The target was a DUF3144 domain-containing protein from Legionella, the genus behind Legionnaires' disease, and the chain shown may be only one domain of it. The binder was an 84-residue minibinder. Every structure here was a computer model, and whether a change helped, hurt or did nothing to binding was likewise computed, never measured.

Target sequence: MNATQNDALTAEEYTKAMNFVGQNLLSALQKSVEQLPNPLRSRQLVAQALSAFLTNTIYKQYPDNQDACEYMLDEITKLVKAQLKSIPQPQNA

Starting binder, our first parent sequence: SERERLVSKLRFLKEQKKLHILGYDSLIEGAEKAIREVPASEPEKKRALEDYKEELKELKKDFIKFINGLIKKTEEKLEAVDNS

Structure prediction before any mutation:
């Protein structure tokens, strides 16, 4: 999507952009972890790196508004929870 | 100036509102498509996606209330600057 638009953005354009960014983030995370020494390849390290990334992303959007940052974190958390619940469960054990 | 800062913030918030609403509409459309593609043999998958779609609608509603509140507060600060 170009920086300046006279035309309205569409949901299809948004979806394509979101998928492109998501695929690149997933690739970058996988490549970064593969470059670490084996003792540092842990779920805890990845979780901490993602926490720092999310903090930076939220702060850059609302750098002068702590309440807005907290709302955005809560919104993202709710969205992630909703998406996790939408994944089909395996059949009963 | 404070005035210029508030005008830029107001513009930013209105653009963020527009883009965020589009994002929710994109996710809702994706959920609707996924619901239509669920096989009849998987009714629990369909139910989960319908619940997801309803949660997206609630999140969209909550965001609109939140961002309109920020816009209103910014407009009030700008009005106060213009009246001082």
């Amino acid at each position: 999507m170009n920086a300046t638009q006279n035309d309205a953005l569409t949901a299809e354009e948004y979806t394509k952009a979101m998928n492109f960014v998501g695929q690149n983030l997933l690739s970058a995370l996988q490549k970064s972890v593969e470059q670490l020494p084996n003792p540092l390849r842990s779920r805890q390290l990845v979780a901490q790196a993602l926490s720092a990334f999310l903090t930076n992303t939220i702060y850059k959007q609302y750098p002068d508004n702590q309440d807005a940052c907290e709302y955005m974190l809560d919104e993202i958390t709710k969205l992630v929870k909703a998406q996790l619940k939408s994944i089909p469960q395996p059949q009963n054990a | 100036s404070e005035r210029e800062r508030l005008v830029s913030k107001l513009r930013f918030l209105k653009e963020q509102k527009k883009l965020h609403i589009l994002g929710y509409d994109s996710l809702i459309e994706g959920a609707e498509k996924a619901i239509r593609e669920v096989p009849a043999s998987e009714p629990e998958k369909k139910r989960a996606l319908e619940d997801y779609k309803e949660e997206l609608k609630e999140l969209k509603k909550d965001f609109i209330k939140f961002i309109n509140g920020l816009i209103k507060k910014t407009e009030e600060k700008l009005e106060a600057v213009d009246n001082s």

The site was mostly helical. Target residues Ala11, Tyr14, Thr15 and Met18 lined one stretch, and Tyr71, Glu75, Lys78, Leu79, Ala82 and Gln83 another. Beyond them came a loop running through Ile87, Pro88 and Gln89. The binder met this surface with two helices: helix 1 carried Leu19, Leu22, Ser26 and Leu27, and helix 2 ran from Lys45 past Tyr52 and Leu59 to Phe66.

## Mutant 1: Leu59Ala/Asp62Tyr

Both changes sat on binder helix 2. Leu59 had rested against the target's Lys78 and Leu79, while Asp62 had offered a backbone hydrogen bond to Tyr71. After Leu59Ala/Asp62Tyr, the binder was predicted to show a large loss in affinity relative to the parent sequence, which stayed in place. The model gave no trustworthy placement for either new residue. Alanine probably left too little side chain to cover Leu79, though the pair can't be separated.

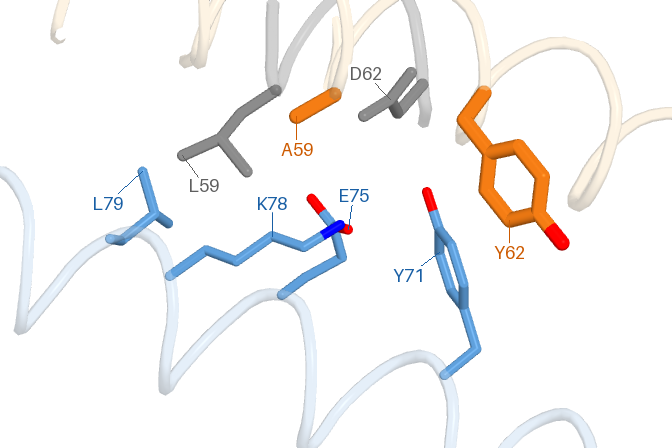
Leu59Ala and Asp62Tyr near target residues Tyr71, Glu75, Lys78 and Leu79, with old side chains in gray, new ones in orange and the target in blue. Each close-up shows one of several predicted models, with close polar atoms joined by dashes; a bond that most other predictions lack is treated as absent in the text.

## Mutant 2: Ala48Leu/Phe63Trp

On helix 2, Ala48 had only grazed the target's Lys85, and Phe63 had made a backbone hydrogen bond to Tyr71. Entry Ala48Leu/Phe63Trp, predicted effect: unfavorable for binding. The parent sequence stood. Leu48 now met Pro88, and Trp63 lay against Tyr71 and Glu75, but its backbone bond was no longer seen. More side-chain contact came with a worse prediction, and the contacts alone don't settle why.

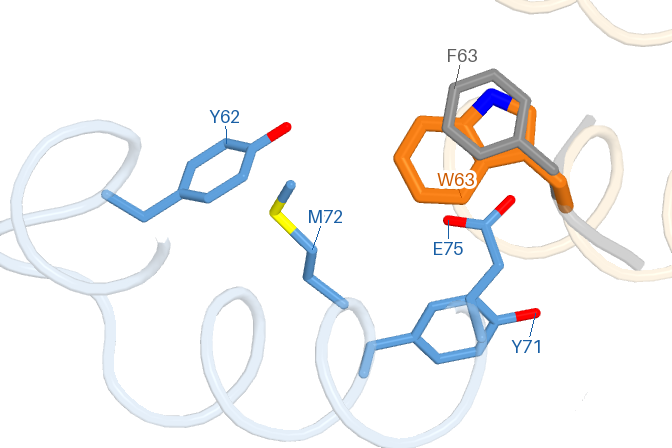
Phe63Trp beside target residues Tyr62, Tyr71, Met72 and Glu75.

## Mutant 3: Leu22Ala/Glu55Tyr

Leu22, on helix 1, had nestled among the target's Leu9, Thr10, Ala11 and Tyr14. Glu55, on helix 2, had lain against Ala82. Predicted binding to the target under Leu22Ala/Glu55Tyr was impaired, so the parent sequence was kept. Ala22 retained only faint contact with Leu9 and Tyr14, Tyr55 still met Ala82, and the binder's Leu27 lost Leu79. The smaller side chain at 22 likely cost hydrophobic contact, but the share owed to Tyr55 is unknown.

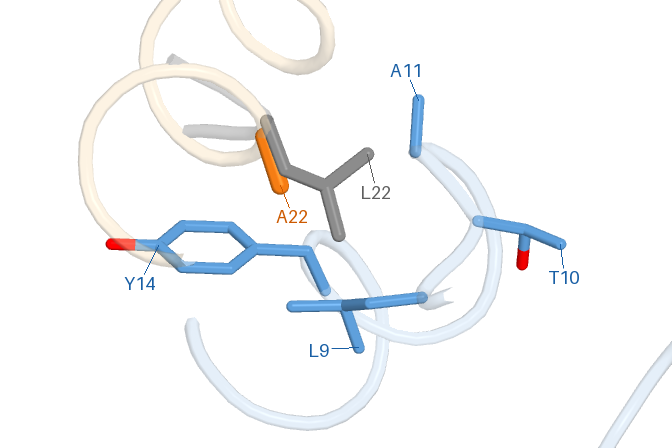
Leu22Ala among target residues Leu9, Thr10, Ala11 and Tyr14.

## Mutant 4: Gly23Met/Ser26Phe

Both changes were on helix 1. Gly23 had come just within reach of the target's Tyr14. Ser26 had sat against Ala11 and Tyr14 and hydrogen-bonded to Thr15. Consider Gly23Met/Ser26Phe, which was predicted to worsen binding; the parent sequence was unchanged. Neither new side chain could be placed with confidence. One plausible reading is that two much larger side chains had little room here.

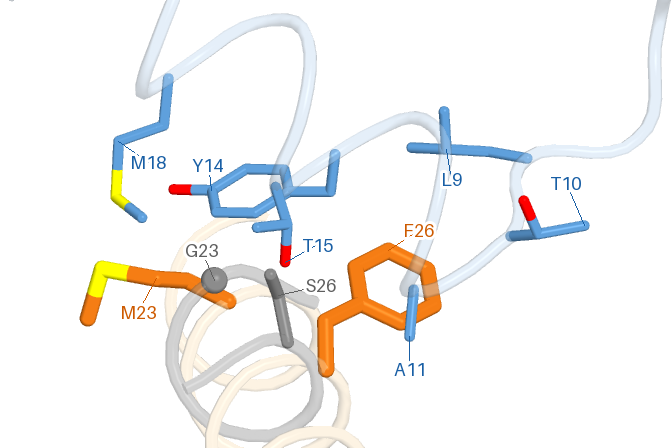
Ser26Phe and Gly23Met near target residues Leu9, Thr10, Ala11, Tyr14, Thr15 and Met18.

## Mutant 5: Leu19Asn/Ser26Ala

Leu19, on helix 1, had leaned on the target's Tyr14; Ser26 had the contacts just described. With Leu19Asn/Ser26Ala, the predicted affinity stayed about where it was, and the parent sequence was retained. Asn19 kept a weak touch on Tyr14. Ala26 still met Ala11 and Tyr14 but gave up the bond to Thr15, and the binder's Leu22 lost Thr10 and Ala11. Those losses would suggest a penalty, so the contacts don't explain the tie.

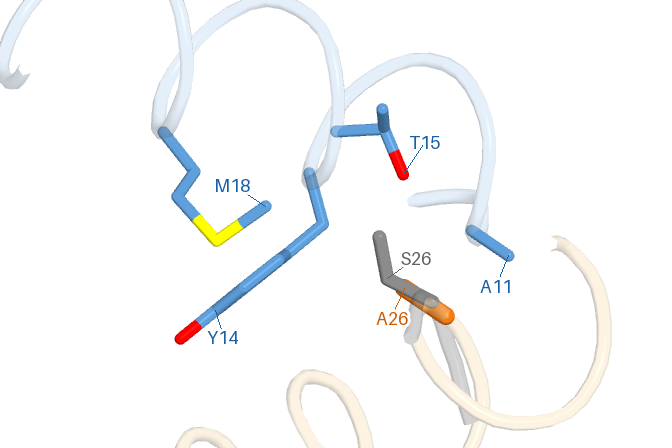
Ser26Ala near target residues Ala11, Tyr14, Thr15 and Met18.

## Mutant 6: Glu55Pro/Phe66Ile

On helix 2, Glu55 had lain along the target's Ala82, and Phe66 had covered Ala68 and Tyr71. Glu55Pro/Phe66Ile versus the parent sequence, predicted binding: a large advantage to the parent, which was kept. The model was unsure where either new residue sat. Proline fits poorly inside a helix, which may have contributed, as may the loss of an aromatic ring at 66.

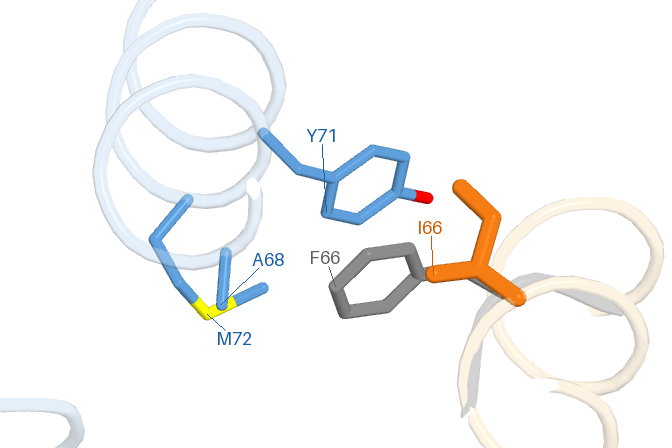
Phe66Ile, laid onto the earlier design's pose, with target residues Ala68, Tyr71 and Met72.

## Mutant 7: Ser26Lys/Tyr52Arg

Ser26 still had Ala11, Tyr14 and its bond to Thr15. Tyr52, on helix 2, had spread over the target's Ala82, Gln83 and Ser86 and hydrogen-bonded to Gln83. After Ser26Lys/Tyr52Arg, the binder was predicted to show a large loss in affinity, and the parent sequence held. No reliable contacts could be read for Lys26 or Arg52. Perhaps long, charged side chains suited these two spots badly.

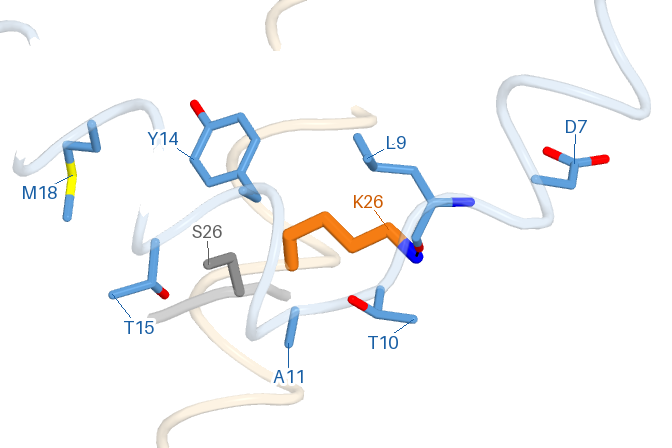
Ser26Lys near target residues Asp7, Leu9, Thr10, Ala11, Tyr14, Thr15 and Met18.

## Mutant 8: Leu59Phe

This single change returned to helix 2, where Leu59 had rested on the target's Lys78 and Leu79. Entry Leu59Phe, predicted effect: roughly neutral for binding. The parent sequence was retained. Phe59 kept Lys78 and exchanged Leu79 for Ala82. Both side chains are large and hydrophobic, which probably explains the near tie.

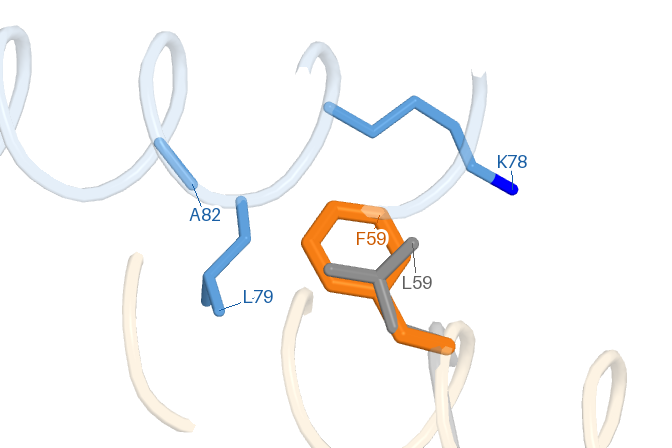
Leu59Phe beside target residues Lys78, Leu79 and Ala82.

## Mutant 9: Gln16Ala/Gly23Ile

Both changes fell on helix 1. Gln16 had skimmed the target's Gln61, and Gly23 had sat close to Tyr14. Predicted binding to the target under Gln16Ala/Gly23Ile was badly impaired, so the parent sequence remained. Neither new residue had a dependable position in the model. Added bulk in place of Gly23 is a reasonable suspect, though Gln16Ala may have contributed.

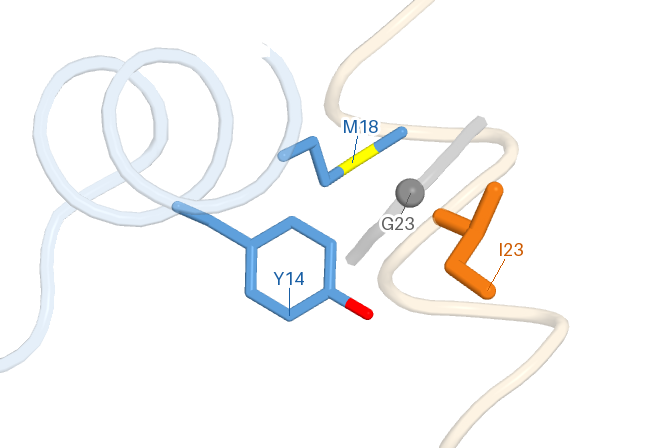
Gly23Ile near target residues Tyr14 and Met18.

## Mutant 10: Ser26Ala/Phe63Tyr

Ser26 had its contacts with Ala11 and Tyr14 and its bond to Thr15; Phe63 had its backbone bond to Tyr71. Consider Ser26Ala/Phe63Tyr, which was predicted to improve binding. It became the new parent sequence. Ala26 held Ala11 and Tyr14 without the bond to Thr15, Tyr63 kept the backbone bond, and the binder's Phe66 gained Tyr62. That extra aromatic contact may have helped, but which change deserves the credit is open.

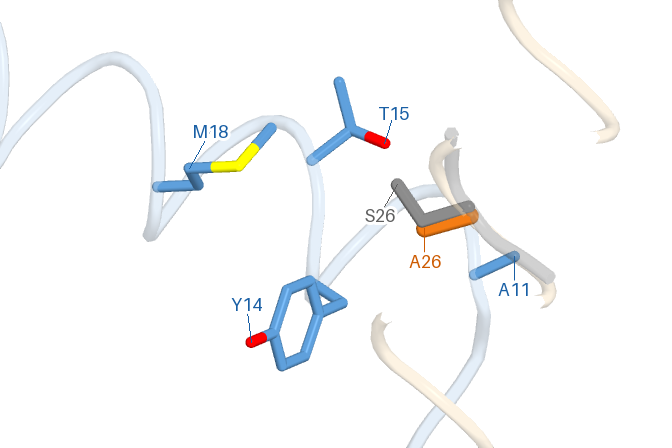
Ser26Ala near target residues Ala11, Tyr14, Thr15 and Met18.

## Mutant 11: Leu22Ile/Phe66Tyr

Leu22 had met Leu9, Thr10, Ala11 and Tyr14. Phe66 now covered the target's Tyr62, Ala68 and Tyr71. With Leu22Ile/Phe66Tyr, the predicted affinity fell sharply, and the parent sequence stayed. Ile22 kept only Leu9 and Tyr14, and Tyr66 only Tyr71. Elsewhere in the binder, Gln16 lost its bond to Gln61, Leu27 lost Leu79, and Leu70 lost Tyr62. The broad loss of contact fits the result, without showing which change began it.

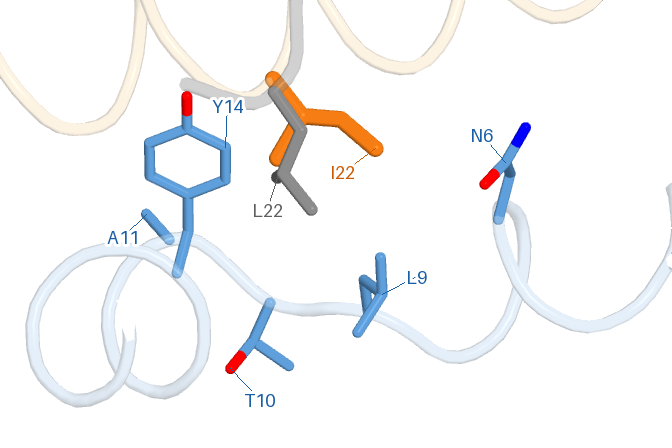
Leu22Ile among target residues Asn6, Leu9, Thr10, Ala11 and Tyr14.

## Mutant 12: Lys45Asn

Lys45, on helix 2, had rested on the target's Pro88 in the starting design, but in the current parent it had no steady contact. Lys45Asn versus the parent sequence, predicted binding: advantage to the mutant, which became the new parent. Asn45 lay against Pro88, and its side chain hydrogen-bonded to the backbone of Gln89. A shorter, polar, uncharged side chain seems to have suited this loop.

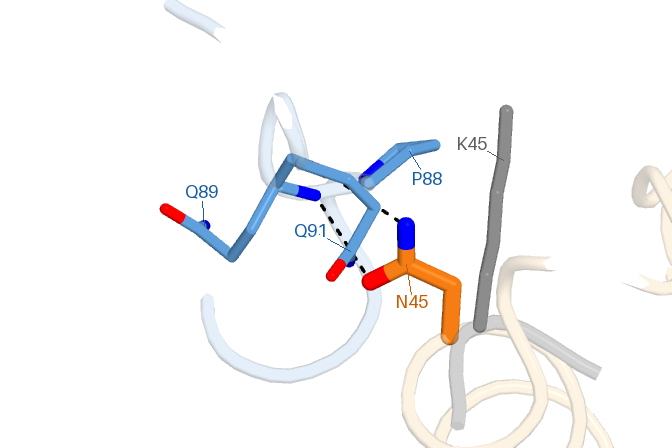
Lys45Asn beside target residues Pro88, Gln89 and Gln91.

## Mutant 13: Asp25Lys/Tyr63Gln

Asp25, on helix 1, had come near the target's Ala11, and Tyr63 had made its backbone bond to Tyr71. After Asp25Lys/Tyr63Gln, the binder was predicted to show a large loss in affinity, and the parent sequence was kept. Lys25 settled on Ala11, but Gln63 only brushed Tyr71 and Glu75. The binder's Leu19 lost Tyr14, His20 lost its bond to Glu75, and Asp62 ended up close to Glu75. Those two like charges may have added to the damage.

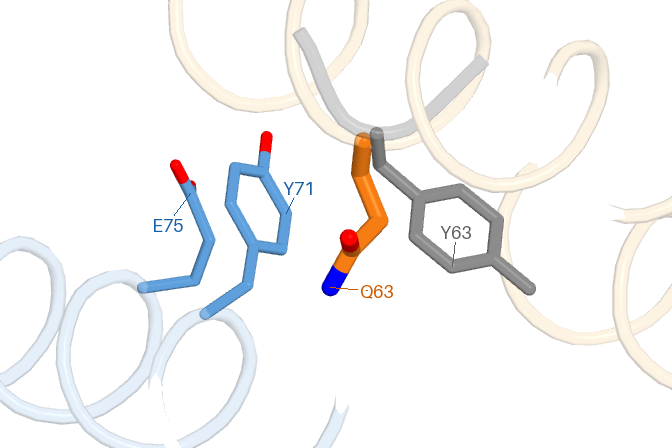
Tyr63Gln near target residues Tyr71 and Glu75.

## Mutant 14: Ala48Lys/Leu49Phe

These neighbors on helix 2 had done little: Ala48 had skirted the target's Lys85, and Leu49 had just met Ser86. Entry Ala48Lys/Leu49Phe, predicted effect: favorable for binding. It became the new parent sequence. Lys48 reached Ser86 and Gln89, and its side chain hydrogen-bonded to the backbone of Ile87; Phe49 covered Pro88. Longer reach and a larger hydrophobic surface probably both mattered, but they were never tested apart.

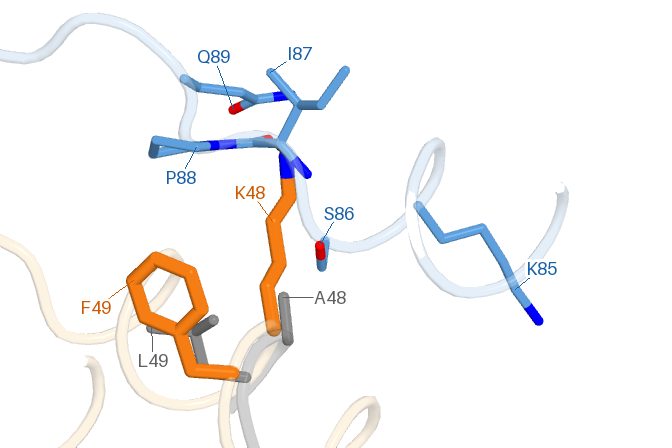
Ala48Lys and Leu49Phe near target residues Lys85, Ser86, Ile87, Pro88 and Gln89.

## Mutant 15: Ala26Asp/Tyr52Lys

Ala26 had met Ala11 and Tyr14. Tyr52 still covered Ala82, Gln83 and Ser86, with its bond to Gln83. Predicted binding to the target under Ala26Asp/Tyr52Lys was severely impaired, leaving the parent sequence as it was. Neither replacement had a confident position. Putting a charge where small, uncharged Ala26 had sat likely hurt, as might losing the ring at 52.

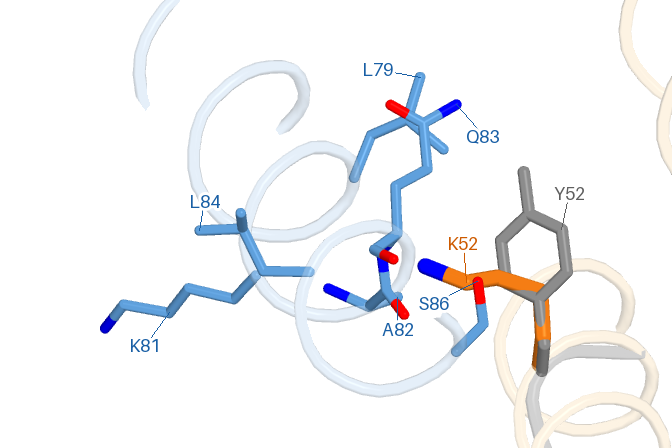
Tyr52Lys, laid onto the earlier design's pose, with target residues Leu79, Lys81, Ala82, Gln83, Leu84 and Ser86.

## Mutant 16: Asn45Ile

Asn45 had lain against Pro88 and bonded to the backbone of Gln89. Consider Asn45Ile, which was predicted to worsen binding; the parent sequence was kept. Ile45 held on to Pro88 but could not hydrogen-bond through its side chain. The binder's Gln16 also lost its bond to Gln61, and Lys48 its bond to the backbone of Ile87. The missing polar group is the likeliest cause.

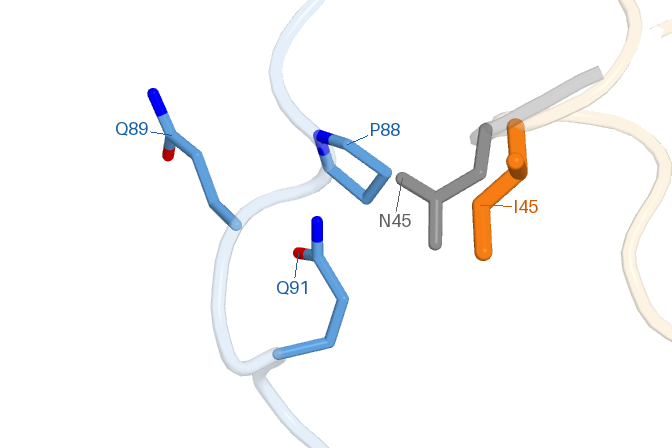
Asn45Ile beside target residues Pro88, Gln89 and Gln91.

## Mutant 17: Glu55Phe

By now Glu55 both lay against Ala82 and formed a salt bridge with the target's Lys85. With Glu55Phe, the predicted affinity fell, and the parent sequence remained. Phe55 met Lys78 and Ala82, while the binder's Phe66 lost Tyr62. Losing the negative charge opposite Lys85 probably outweighed the added hydrophobic contact.

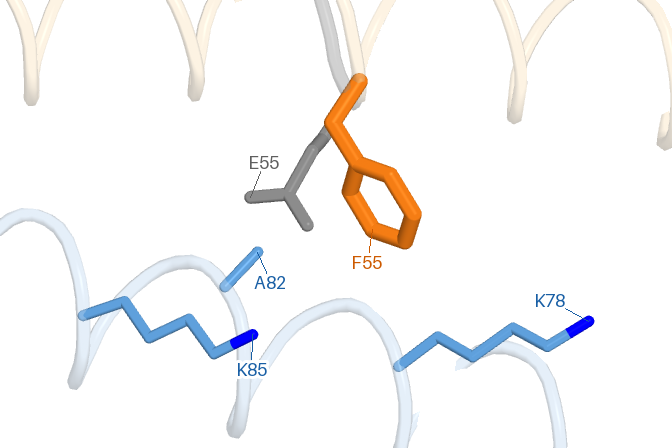
Glu55Phe near target residues Lys78, Ala82 and Lys85.

## Mutant 18: Tyr24Phe/Phe66Asp

Tyr24, on helix 1, had hydrogen-bonded to the target's Glu75, and Phe66 had covered Tyr62, Ala68 and Tyr71. Tyr24Phe/Phe66Asp versus the parent sequence, predicted binding: a large advantage to the parent, which stood. Phe24 touched Glu75 without the bond. Asp66 hydrogen-bonded to Tyr71 and lay against it but lost Tyr62 and Ala68. Elsewhere Phe49 gained Ser86, while Gln16, Leu27 and Asp62 lost contacts with Gln61, Leu79 and Tyr71. A small charged group was probably a poor stand-in for an aromatic ring.

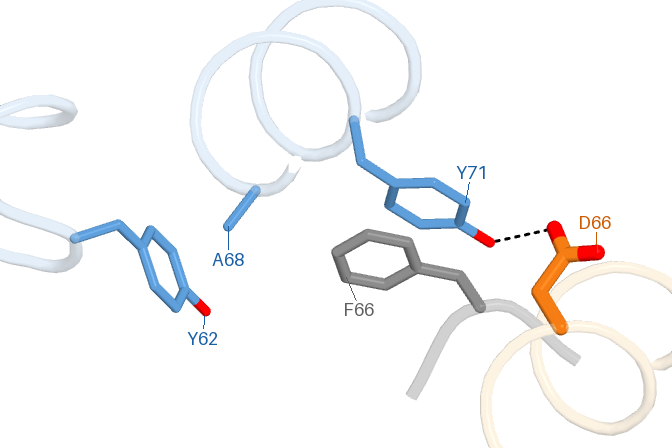
Phe66Asp near target residues Tyr62, Ala68 and Tyr71.

## The best design

The overall best was the parent sequence set by Ala48Lys/Leu49Phe, which also carried Ser26Ala, Phe63Tyr and Lys45Asn. It was predicted to bind far better than the starting design.

Final binder: SERERLVSKLRFLKEQKKLHILGYDALIEGAEKAIREVPASEPENKRKFEDYKEELKELKKDYIKFINGLIKKTEEKLEAVDNS

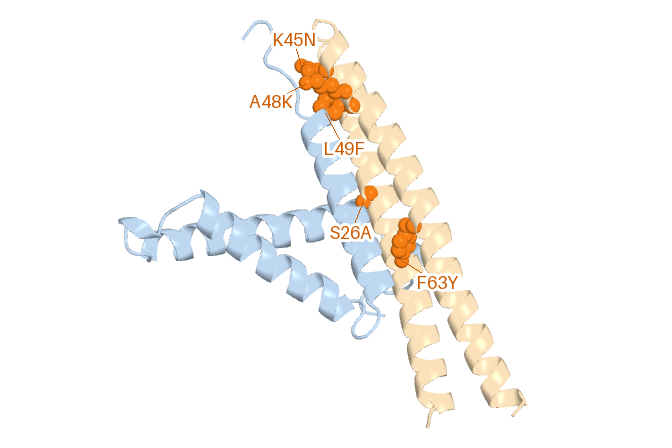
The whole final complex, target in pale blue and binder in pale orange, with side chains that differ from the start as orange spheres.

## What this target wants

On helix 1, the predictions favored leucine at 22, facing Leu9 to Tyr14; alanine and isoleucine both appeared in losing pairs. Position 26 favored something small: alanine appeared in a tie and a gain, while phenylalanine, lysine and aspartate came only with losses. Glycine at 23 looked worth keeping, though its larger replacements were never tested alone.

On helix 2, position 59 called for a large hydrophobic side chain, leucine or phenylalanine. Phenylalanine at 66 and tyrosine at 52 were favored over every replacement tried, always in pairs. Tyrosine at 63 was part of a gain; tryptophan and glutamine there were part of losses. Glutamate at 55 suited Lys85, and losing it hurt even as a single change.

The loop around Pro88 rewarded contact combined with polar reach to its backbone. The clearest case was asparagine at 45, favored over both lysine and isoleucine in single changes. Lysine at 48 with phenylalanine at 49 helped as a pair. The predictions advised against bulk or charge at 26, charge in place of the rings at 52 and 66, and purely hydrophobic swaps at 45 and 55.